Nanobody variants against a CdiI immunity protein domain-containing protein

The target was a CdiI immunity protein domain-containing protein, with the sequence: MGFEGAVWRLMRQEELLGEIVIDEADFPWLNGRFVPTPTFSEVKPWFDASLALMEAEEYEQFDHAYERIADTLSLVAPSGPVAEFLLHISDDRAWFRWSDEPFGDG

The starting nanobody, numbered sequentially along its chain, was: QLQLVESGGGLVQAGGSMRLSCAASRNLSVEVWGWHRQAPGKQRELVAKIFLGLTYYADSVKGRFTISRDNTKNTVYLQMNSLKVEDTAVYYCAAELVGTGKDYWGQGTQVTVSS

A model of the two together, with the target as the first chain:
């Protein structure tokens, strides 16, 4: 479907941390250019740490490190916030997959 | 090492049906299952994926193929109906584990559709 050029938003409560301009899809993942606000610097270490653990294949530690992102931040599609997401950000790129239903509801 | 093993391929007449299965060698938390195929002389192409309860299908197979999973058996299936000669290919299953971003691939199973 026509999701290229869609703008997704990374939020902390009502504060915008950055935008993701979608330019590629590989179901269930979306990829795009990440455009941070200055406030993103406060959470950038969380994304750096989680990505480093993922790349090191330290999956238990990754799950723990990612909880802060999942519990504190929101990912908002053009249609509204999503219920659950896995988001990676590195440099000016973001890639993520999401669910509109809570994990485990079957 | 994780291994994915496809089964169910073979020879079938056009208009027929076939069901492919793929099982992981160990009980693992697979997040995304996929089926891809590669016809002779062509690049591997995506056929179908399943993520949680959501499915994606290539346009060429929509309405004819159905992907499904059985989490209790760590297995994914591809039901292929109304088969065409153009569906002839080696079919590969693929898995993405929870949180990894790393893809695992099976060795493939041949599907041959005769006219």
């Amino acid at each position: 479907m026509g999701f290229e050029g869609a703008v997704w938003r990374l939020m902390r409560q009502e504060e915008l941390l950055g935008e993701i301009v979608i330019d590629e899809a590989d179901f269930p993942w979306l990829n795009g250019r990440f455009v941070p606000t200055p406030t993103f610097s406060e959470v950038k270490p969380w994304f750096d740490a989680s990505l480093a653990l993922m790349e090191a294949e330290e999956y238990e530690q990754f799950d723990h490190a990612y909880e802060r992102i999942a519990d504190t931040l929101s990912l908002v599609a053009p249609s509204g916030p999503v219920a659950e997401f896995l988001l990676h950000i590195s440099d000016d790129r973001a890639w993520f997959r999401w669910s509109d239903e809570p994990f485990g509801d079957g | 090492q994780l291994q994915l093993v496809e089964s169910g391929g073979g020879l079938v007449q056009a208009g027929g049906s076939m069901r492919l299965s793929c099982a992981a060698s160990r009980n693992l938390s697979v997040e995304v299952w996929g089926w891809h195929r590669q016809a002779p002389g062509k690049q591997r192409e995506l056929v179908a994926k399943i993520f949680l309860g959501l499915t994606y299908y290539a346009d060429s197979v929509k309405g004819r193929f159905t992907i499904s999973r059985d989490n209790t058996k760590n297995t994914v299936y591809l039901q292929m109906n109304s088969l065409k000669v153009e569906d002839t290919a080696v079919y590969y299953c693929a898995a993405e584990l929870v949180g990894t971003g790393k893809d695992y691939w099976g060795q493939g199973t041949q599907v041959t559709v005769s006219s």

All structures and binding effects described here were computed, not measured.

Trial 1 combined L52H/K102R. Binder L52, in CDR2, had rested against target F103, and binder K102, in CDR3, had formed a salt bridge with target E57. The variant was predicted to bind less strongly than the starting design, which remained the running best. It could not be placed reliably on the target, so its contacts offered no explanation.

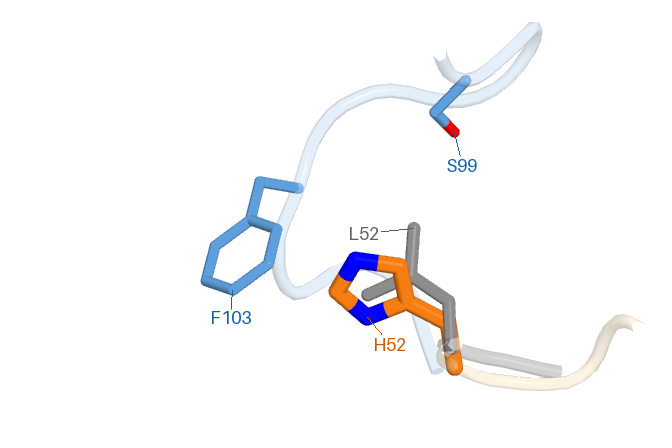
L52H overlaid on the earlier design's pose near target S99 and F103, with the old side chain gray, the new one orange and target residues blue. Here and below, any dashes link polar atoms that lie close in one sampled model; a bond that most other predictions lack is treated as absent in the text.

Trial 2 introduced E96F in CDR3, where the glutamate had hydrogen-bonded to target W29. Taken on its own, E96F appeared to disfavor modelled binding and was dropped. No dependable pose emerged, but phenylalanine cannot take over glutamate's hydrogen bond, which may have explained the loss.

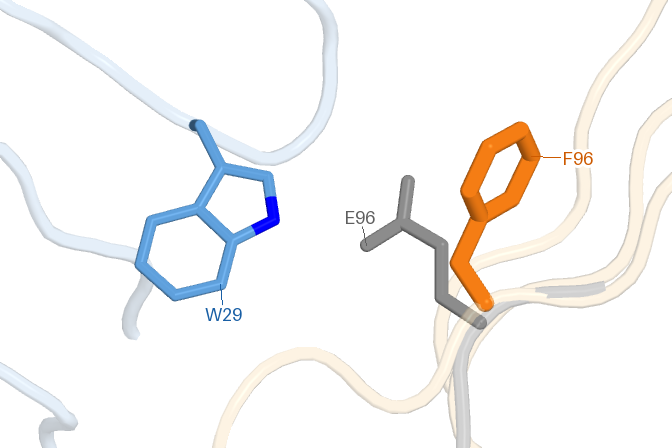
E96F overlaid on the earlier design's pose, beside target W29.

Trial 3 made G101P at a CDR3 glycine that had only grazed target M54. The predicted binding outcome, compared with the running best, was a gain, and G101P was carried forward. The proline packed against target W29, although binder T100 lost contact with target Y59. Its ring probably helped by covering the tryptophan while restricting the loop's flexibility.

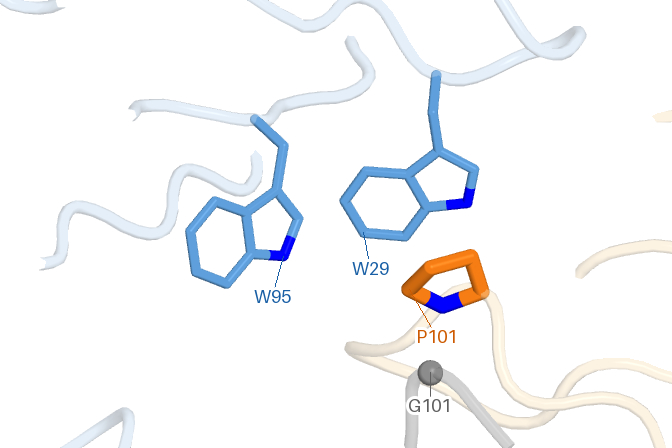
G101P with target W29 and W95.

Trial 4 tested E31D/G99Y. Binder E31, in CDR1, had lain against target R97 and formed a salt bridge with it, while the backbone of binder G99, in CDR3, had hydrogen-bonded to target H88. With both replacements made, binding was expected to be far poorer, and neither was kept. The pose was uncertain. A shorter acid, a bulky ring in place of glycine, or both could have been responsible.

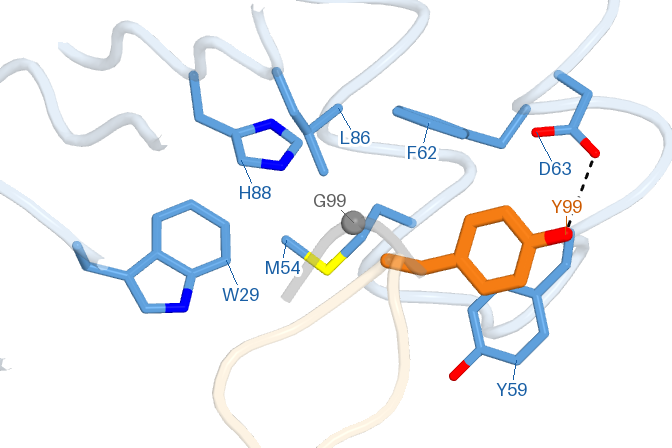
G99Y among target W29, M54, Y59, F62, D63, L86 and H88.

Trial 5 paired L52R/V98Y. Binder L52 had contacted target F103, and binder V98, in CDR3, had merely brushed target M54, Y59, L86 and R97. The pair made predicted binding stronger and entered the running best. Binder R52 formed a salt bridge with target E84 and a hydrogen bond with target S99, despite lying near the like charge of target R97. Binder Y98 packed against target F62, D63 and L86. Either the added polar contacts or the fuller packing could have supplied the gain.

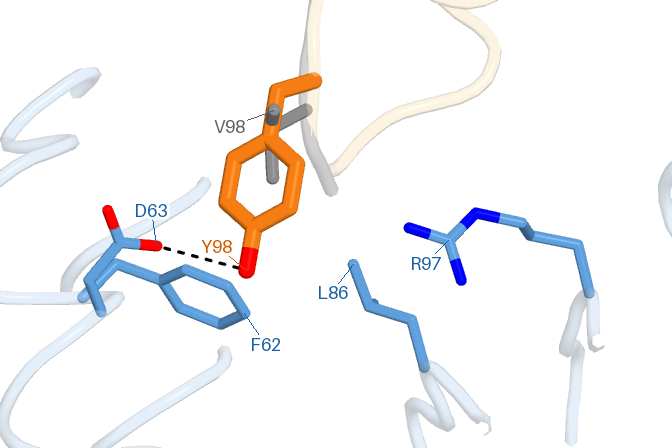
V98Y with target F62, D63, L86 and R97.

Trial 6 applied Y98P to the tyrosine that had lain against target F62, D63 and L86. Due to Y98P, the modelled interaction was undermined, and the tyrosine stayed. Proline contacted target Y59 instead, suggesting that it was too compact or too constrained to reach the largely hydrophobic patch around target L86.

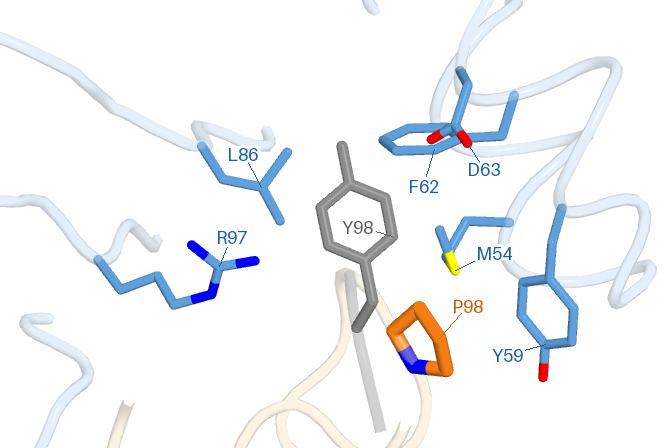
Y98P with target M54, Y59, F62, D63, L86 and R97.

Trial 7 introduced Y98N/G99N, replacing the same tyrosine and the glycine whose backbone had bonded to target H88. The variant was predicted to bind far less strongly and was set aside. Binder N98 made only glancing contact with target M54 and R97. Binder N99 met target M54 and F62 and hydrogen-bonded to target D63 in place of H88. These contacts apparently did not repay the lost aromatic packing and backbone bond.

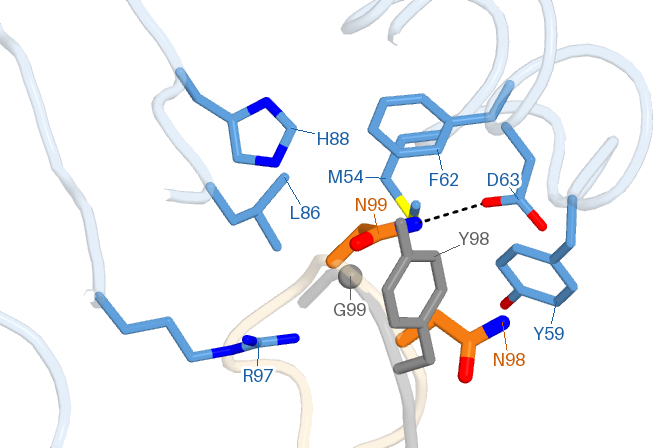
Y98N/G99N with target M54, Y59, F62, D63, L86, H88 and R97.

Trial 8 combined E31D/Y56D. Binder E31 had paired with target R97, and binder Y56, in CDR2, had leaned on target F27. Taken together, the replacements appeared to disfavor computed binding and were not retained. Both aspartates kept those partners, while binder T100 regained target Y59 and binder P101 shifted from target W29 to M54. Shorter reach at position 31 or a charge against the phenylalanine might have been costly.

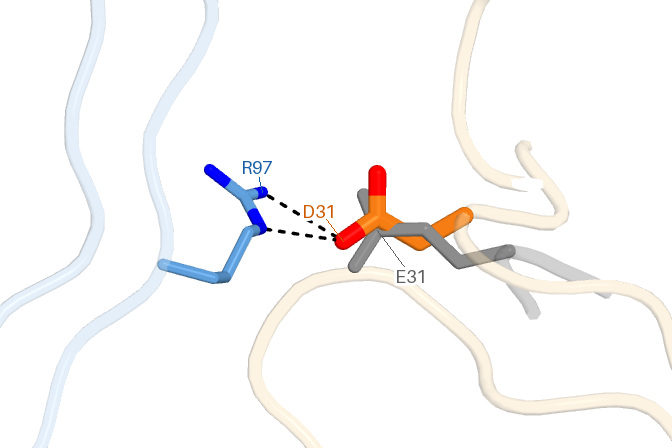
E31D beside target R97.

Trial 9 made Y56H alone, again replacing the tyrosine beside target F27. Against the running best, the predicted binding outcome was essentially unchanged, and the tyrosine was retained. Histidine also packed against target F27, suggesting that a smaller ring could serve this contact about equally well.

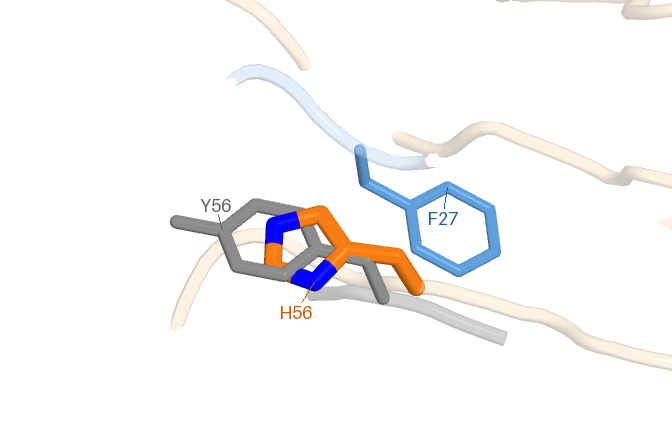
Y56H beside target F27.

Trial 10 tested K49F/P101V. Binder K49, in CDR2, had formed a salt bridge with target D26 and had both packed against target F27 and hydrogen-bonded to its backbone. Binder P101 had covered target W29. With this pair in place, binding was expected to be much poorer, and the running best stood. No reliable pose was obtained. Phenylalanine could supply neither of lysine's polar interactions and valine lacked proline's rigidity, so either change may have contributed.

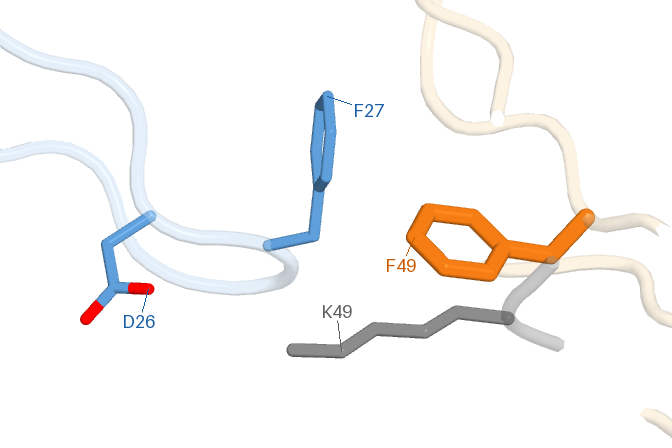
K49F with target D26 and F27.

Trial 11 introduced E31S/R52E. Binder E31 had formed a salt bridge with target R97, while binder R52, also near that arginine, had engaged target E84 and S99. The pair made predicted binding far weaker and was discarded. Binder S31 hydrogen-bonded to target R97, binder E52 contacted target F103 and bonded to the backbone of target G104, and binder E96 gained packing against target W29. The loss of the salt bridges plausibly outweighed these contacts.

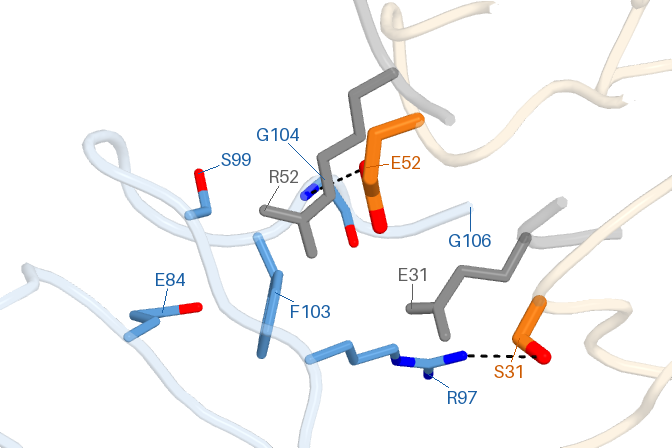
E31S/R52E with target E84, R97, S99, F103 and G104.

Trial 12 paired Y98I/P101L. Binder Y98 had rested on target F62, D63 and L86, and binder P101 on target W29. Due to these replacements, the computed interaction was weakened, and neither was adopted. The isoleucine met target F103 and the leucine met target M54, which binder T100 no longer contacted. This suggested a rearranged CDR3, in which hydrophobic character alone did not preserve the fit.

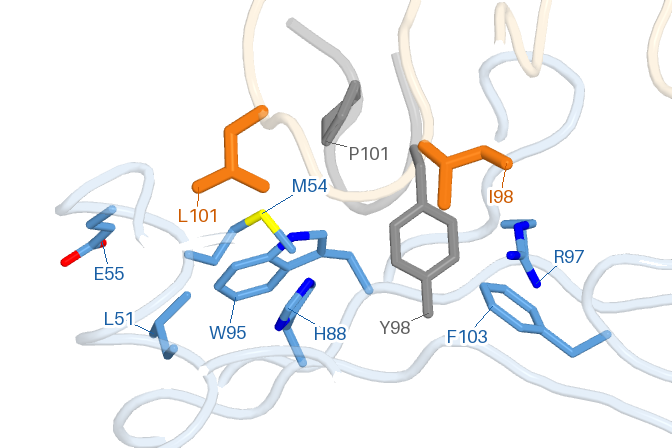
Y98I/P101L with target residues including M54, H88, W95, R97 and F103.

Trial 13 combined R52Y/E96Q. Binder R52 had bonded to target E84 and S99 while close to target R97, and binder E96 had hydrogen-bonded to target W29. The variant was predicted to bind more strongly and became the running best. Binder Y52 and its neighbor F51 both packed against target F103, and binder Q96 kept the bond to target W29, which evidently needed no charge. Aromatic packing, relief of repulsion between the arginines or easier burial of a neutral amide could each have helped.

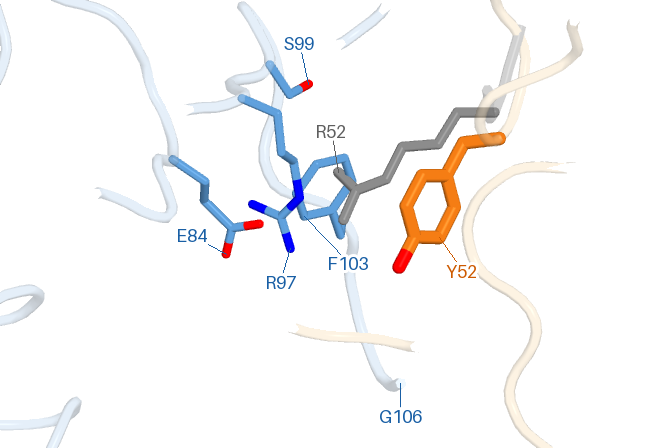
R52Y with target E84, R97, S99, F103 and G106.

Trial 14 tested K49E/P101F. Binder K49 had engaged target D26 and F27, and binder P101 by then lay against target W29 and W95. Taken as a pair, the replacements appeared to disfavor modelled binding severely and were rejected. The variant had no trustworthy pose. Charge reversal beside target D26 may have caused repulsion, and phenylalanine may have crowded the tryptophans, but these effects were not separated.

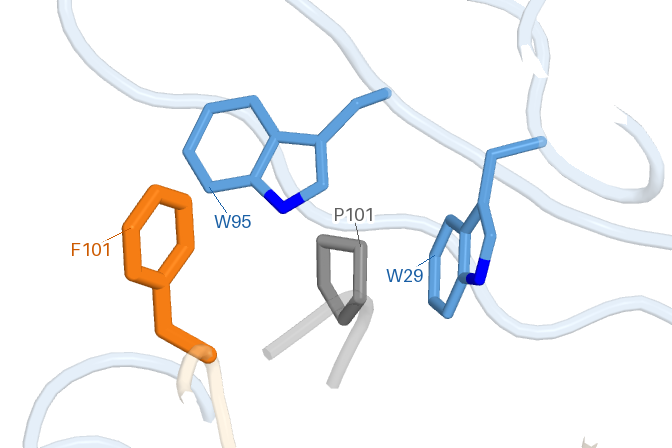
P101F overlaid on the earlier design's pose, with target W29 and W95.

Trial 15 isolated E31D, shortening the glutamate that had both packed against target R97 and formed a salt bridge with it. Relative to the running best, the predicted binding outcome was a large loss, so the glutamate stayed. Aspartate preserved the salt bridge but not the packing, while binder L97 and Y98 gained packing against target Y59 and D63, respectively. Side-chain length therefore seemed to matter as well as charge, although the contacts did not fully explain so large an effect.

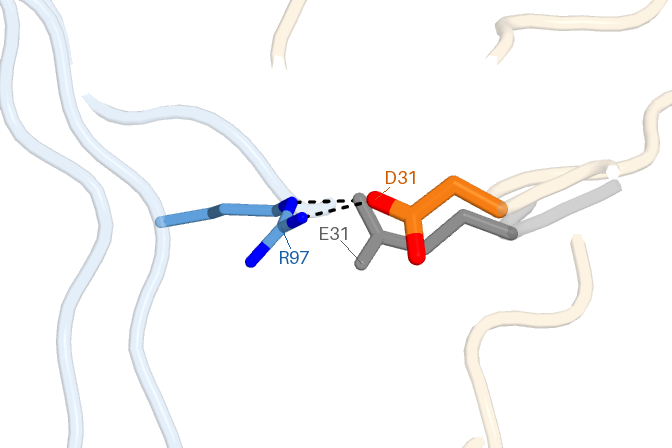
E31D with target R97.

Trial 16 introduced S29R/Y98L. Binder S29, in CDR1, had lacked a consistent target partner, whereas binder Y98 had contacted target F62 and L86 and hydrogen-bonded to target D63. With both replacements made, binding was expected to be better, and the pair was carried forward. Binder R29 formed a salt bridge with target D63, and binder L98 kept contact with target L86. The arginine may have taken over the tyrosine's polar role while leucine supplied hydrophobic packing, but neither was tested alone.

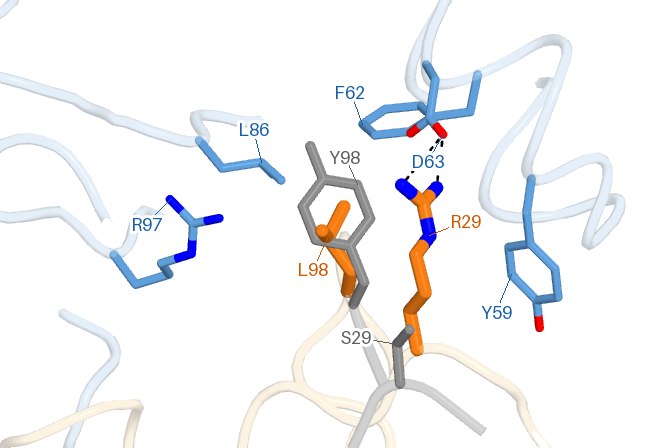
S29R/Y98L with target Y59, F62, D63, L86 and R97.

Trial 17 made G99T at the glycine whose backbone had hydrogen-bonded to target H88. G99T made predicted binding much weaker and was not kept. Threonine retained that bond and added packing against target M54, Y59 and F62, so lost contacts did not explain the result. A side chain here probably crowded the site or strained a backbone shape suited to glycine, consistent with the large losses in the variants carrying G99Y and G99N.

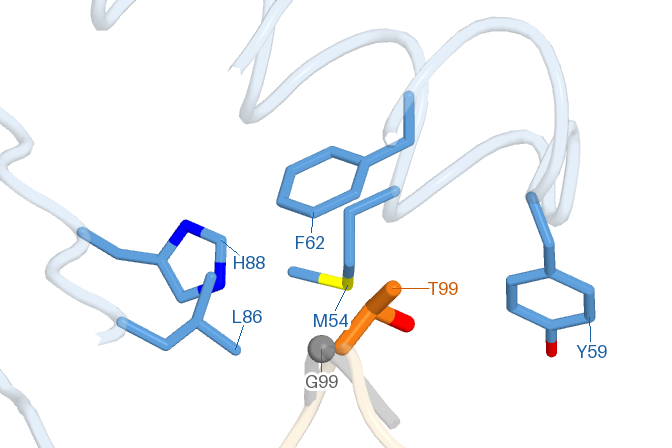
G99T with target M54, Y59, F62, L86 and H88.

Trial 18 combined Y52W/Y104R. Binder Y52 had rested against target F103, and binder Y104, in CDR3, had only skimmed target E57 and Y59. Due to this pair, the modelled interaction was undermined, leaving the running best unchanged. Binder W52 still met target F103, and binder R104 formed a salt bridge with target E57 and a hydrogen bond with target Y59. These seemingly favorable contacts did not account for the loss.

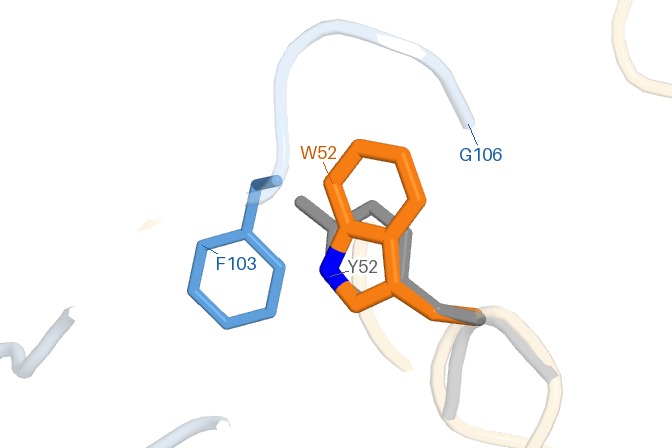
Y52W with target F103 and G106.

The overall best design came from trial 16 and carried S29R/L52Y/E96Q/V98L/G101P. It was predicted to bind far better than the starting design, and its interface was modelled with confidence. Its sequence was: QLQLVESGGGLVQAGGSMRLSCAASRNLRVEVWGWHRQAPGKQRELVAKIFYGLTYYADSVKGRFTISRDNTKNTVYLQMNSLKVEDTAVYYCAAQLLGTPKDYWGQGTQVTVSS

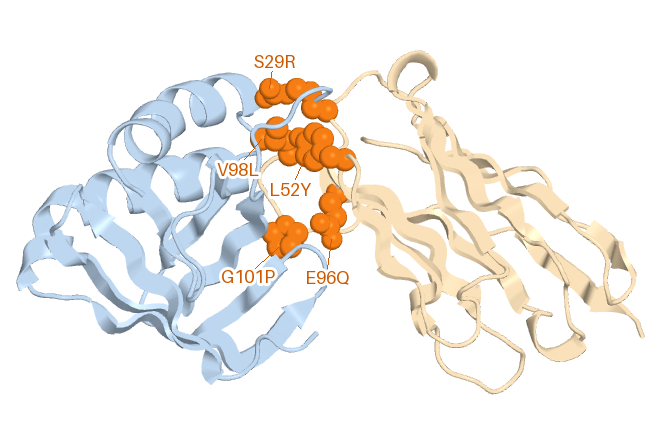
The whole final complex, with the target pale blue, the binder pale orange and side chains differing from the start as orange spheres.

Overall, the predictions favored a binder that covered the target's aromatic residues and met its charges with long, oppositely charged side chains. Binder R29, E31, K49 and K102 paired with target D63, R97, D26 and E57, respectively. Binder V32, F51, L54 and Y56 supplied nonpolar surface for target F27 and P28, with histidine tolerated at position 56, and the rings of binder F51 and Y52 met target F103. In CDR3, the favored arrangement had a hydrogen-bonding side chain at 96 for target W29, leucines at 97 and 98 for target Y59 and L86, glycine at 99 for target H88, threonine at 100 for target M54, and proline at 101 for target W29 and W95.

Single replacements supported proline at binder position 101 and argued against aspartate at 31, phenylalanine at 96, proline at 98 and threonine at 99. Paired replacements suggested, less directly, avoiding other side chains at 99 and keeping the lysine at 49. Added contacts alone did not ensure better predicted binding, which seemed to depend as much on side-chain reach and the shape of CDR3.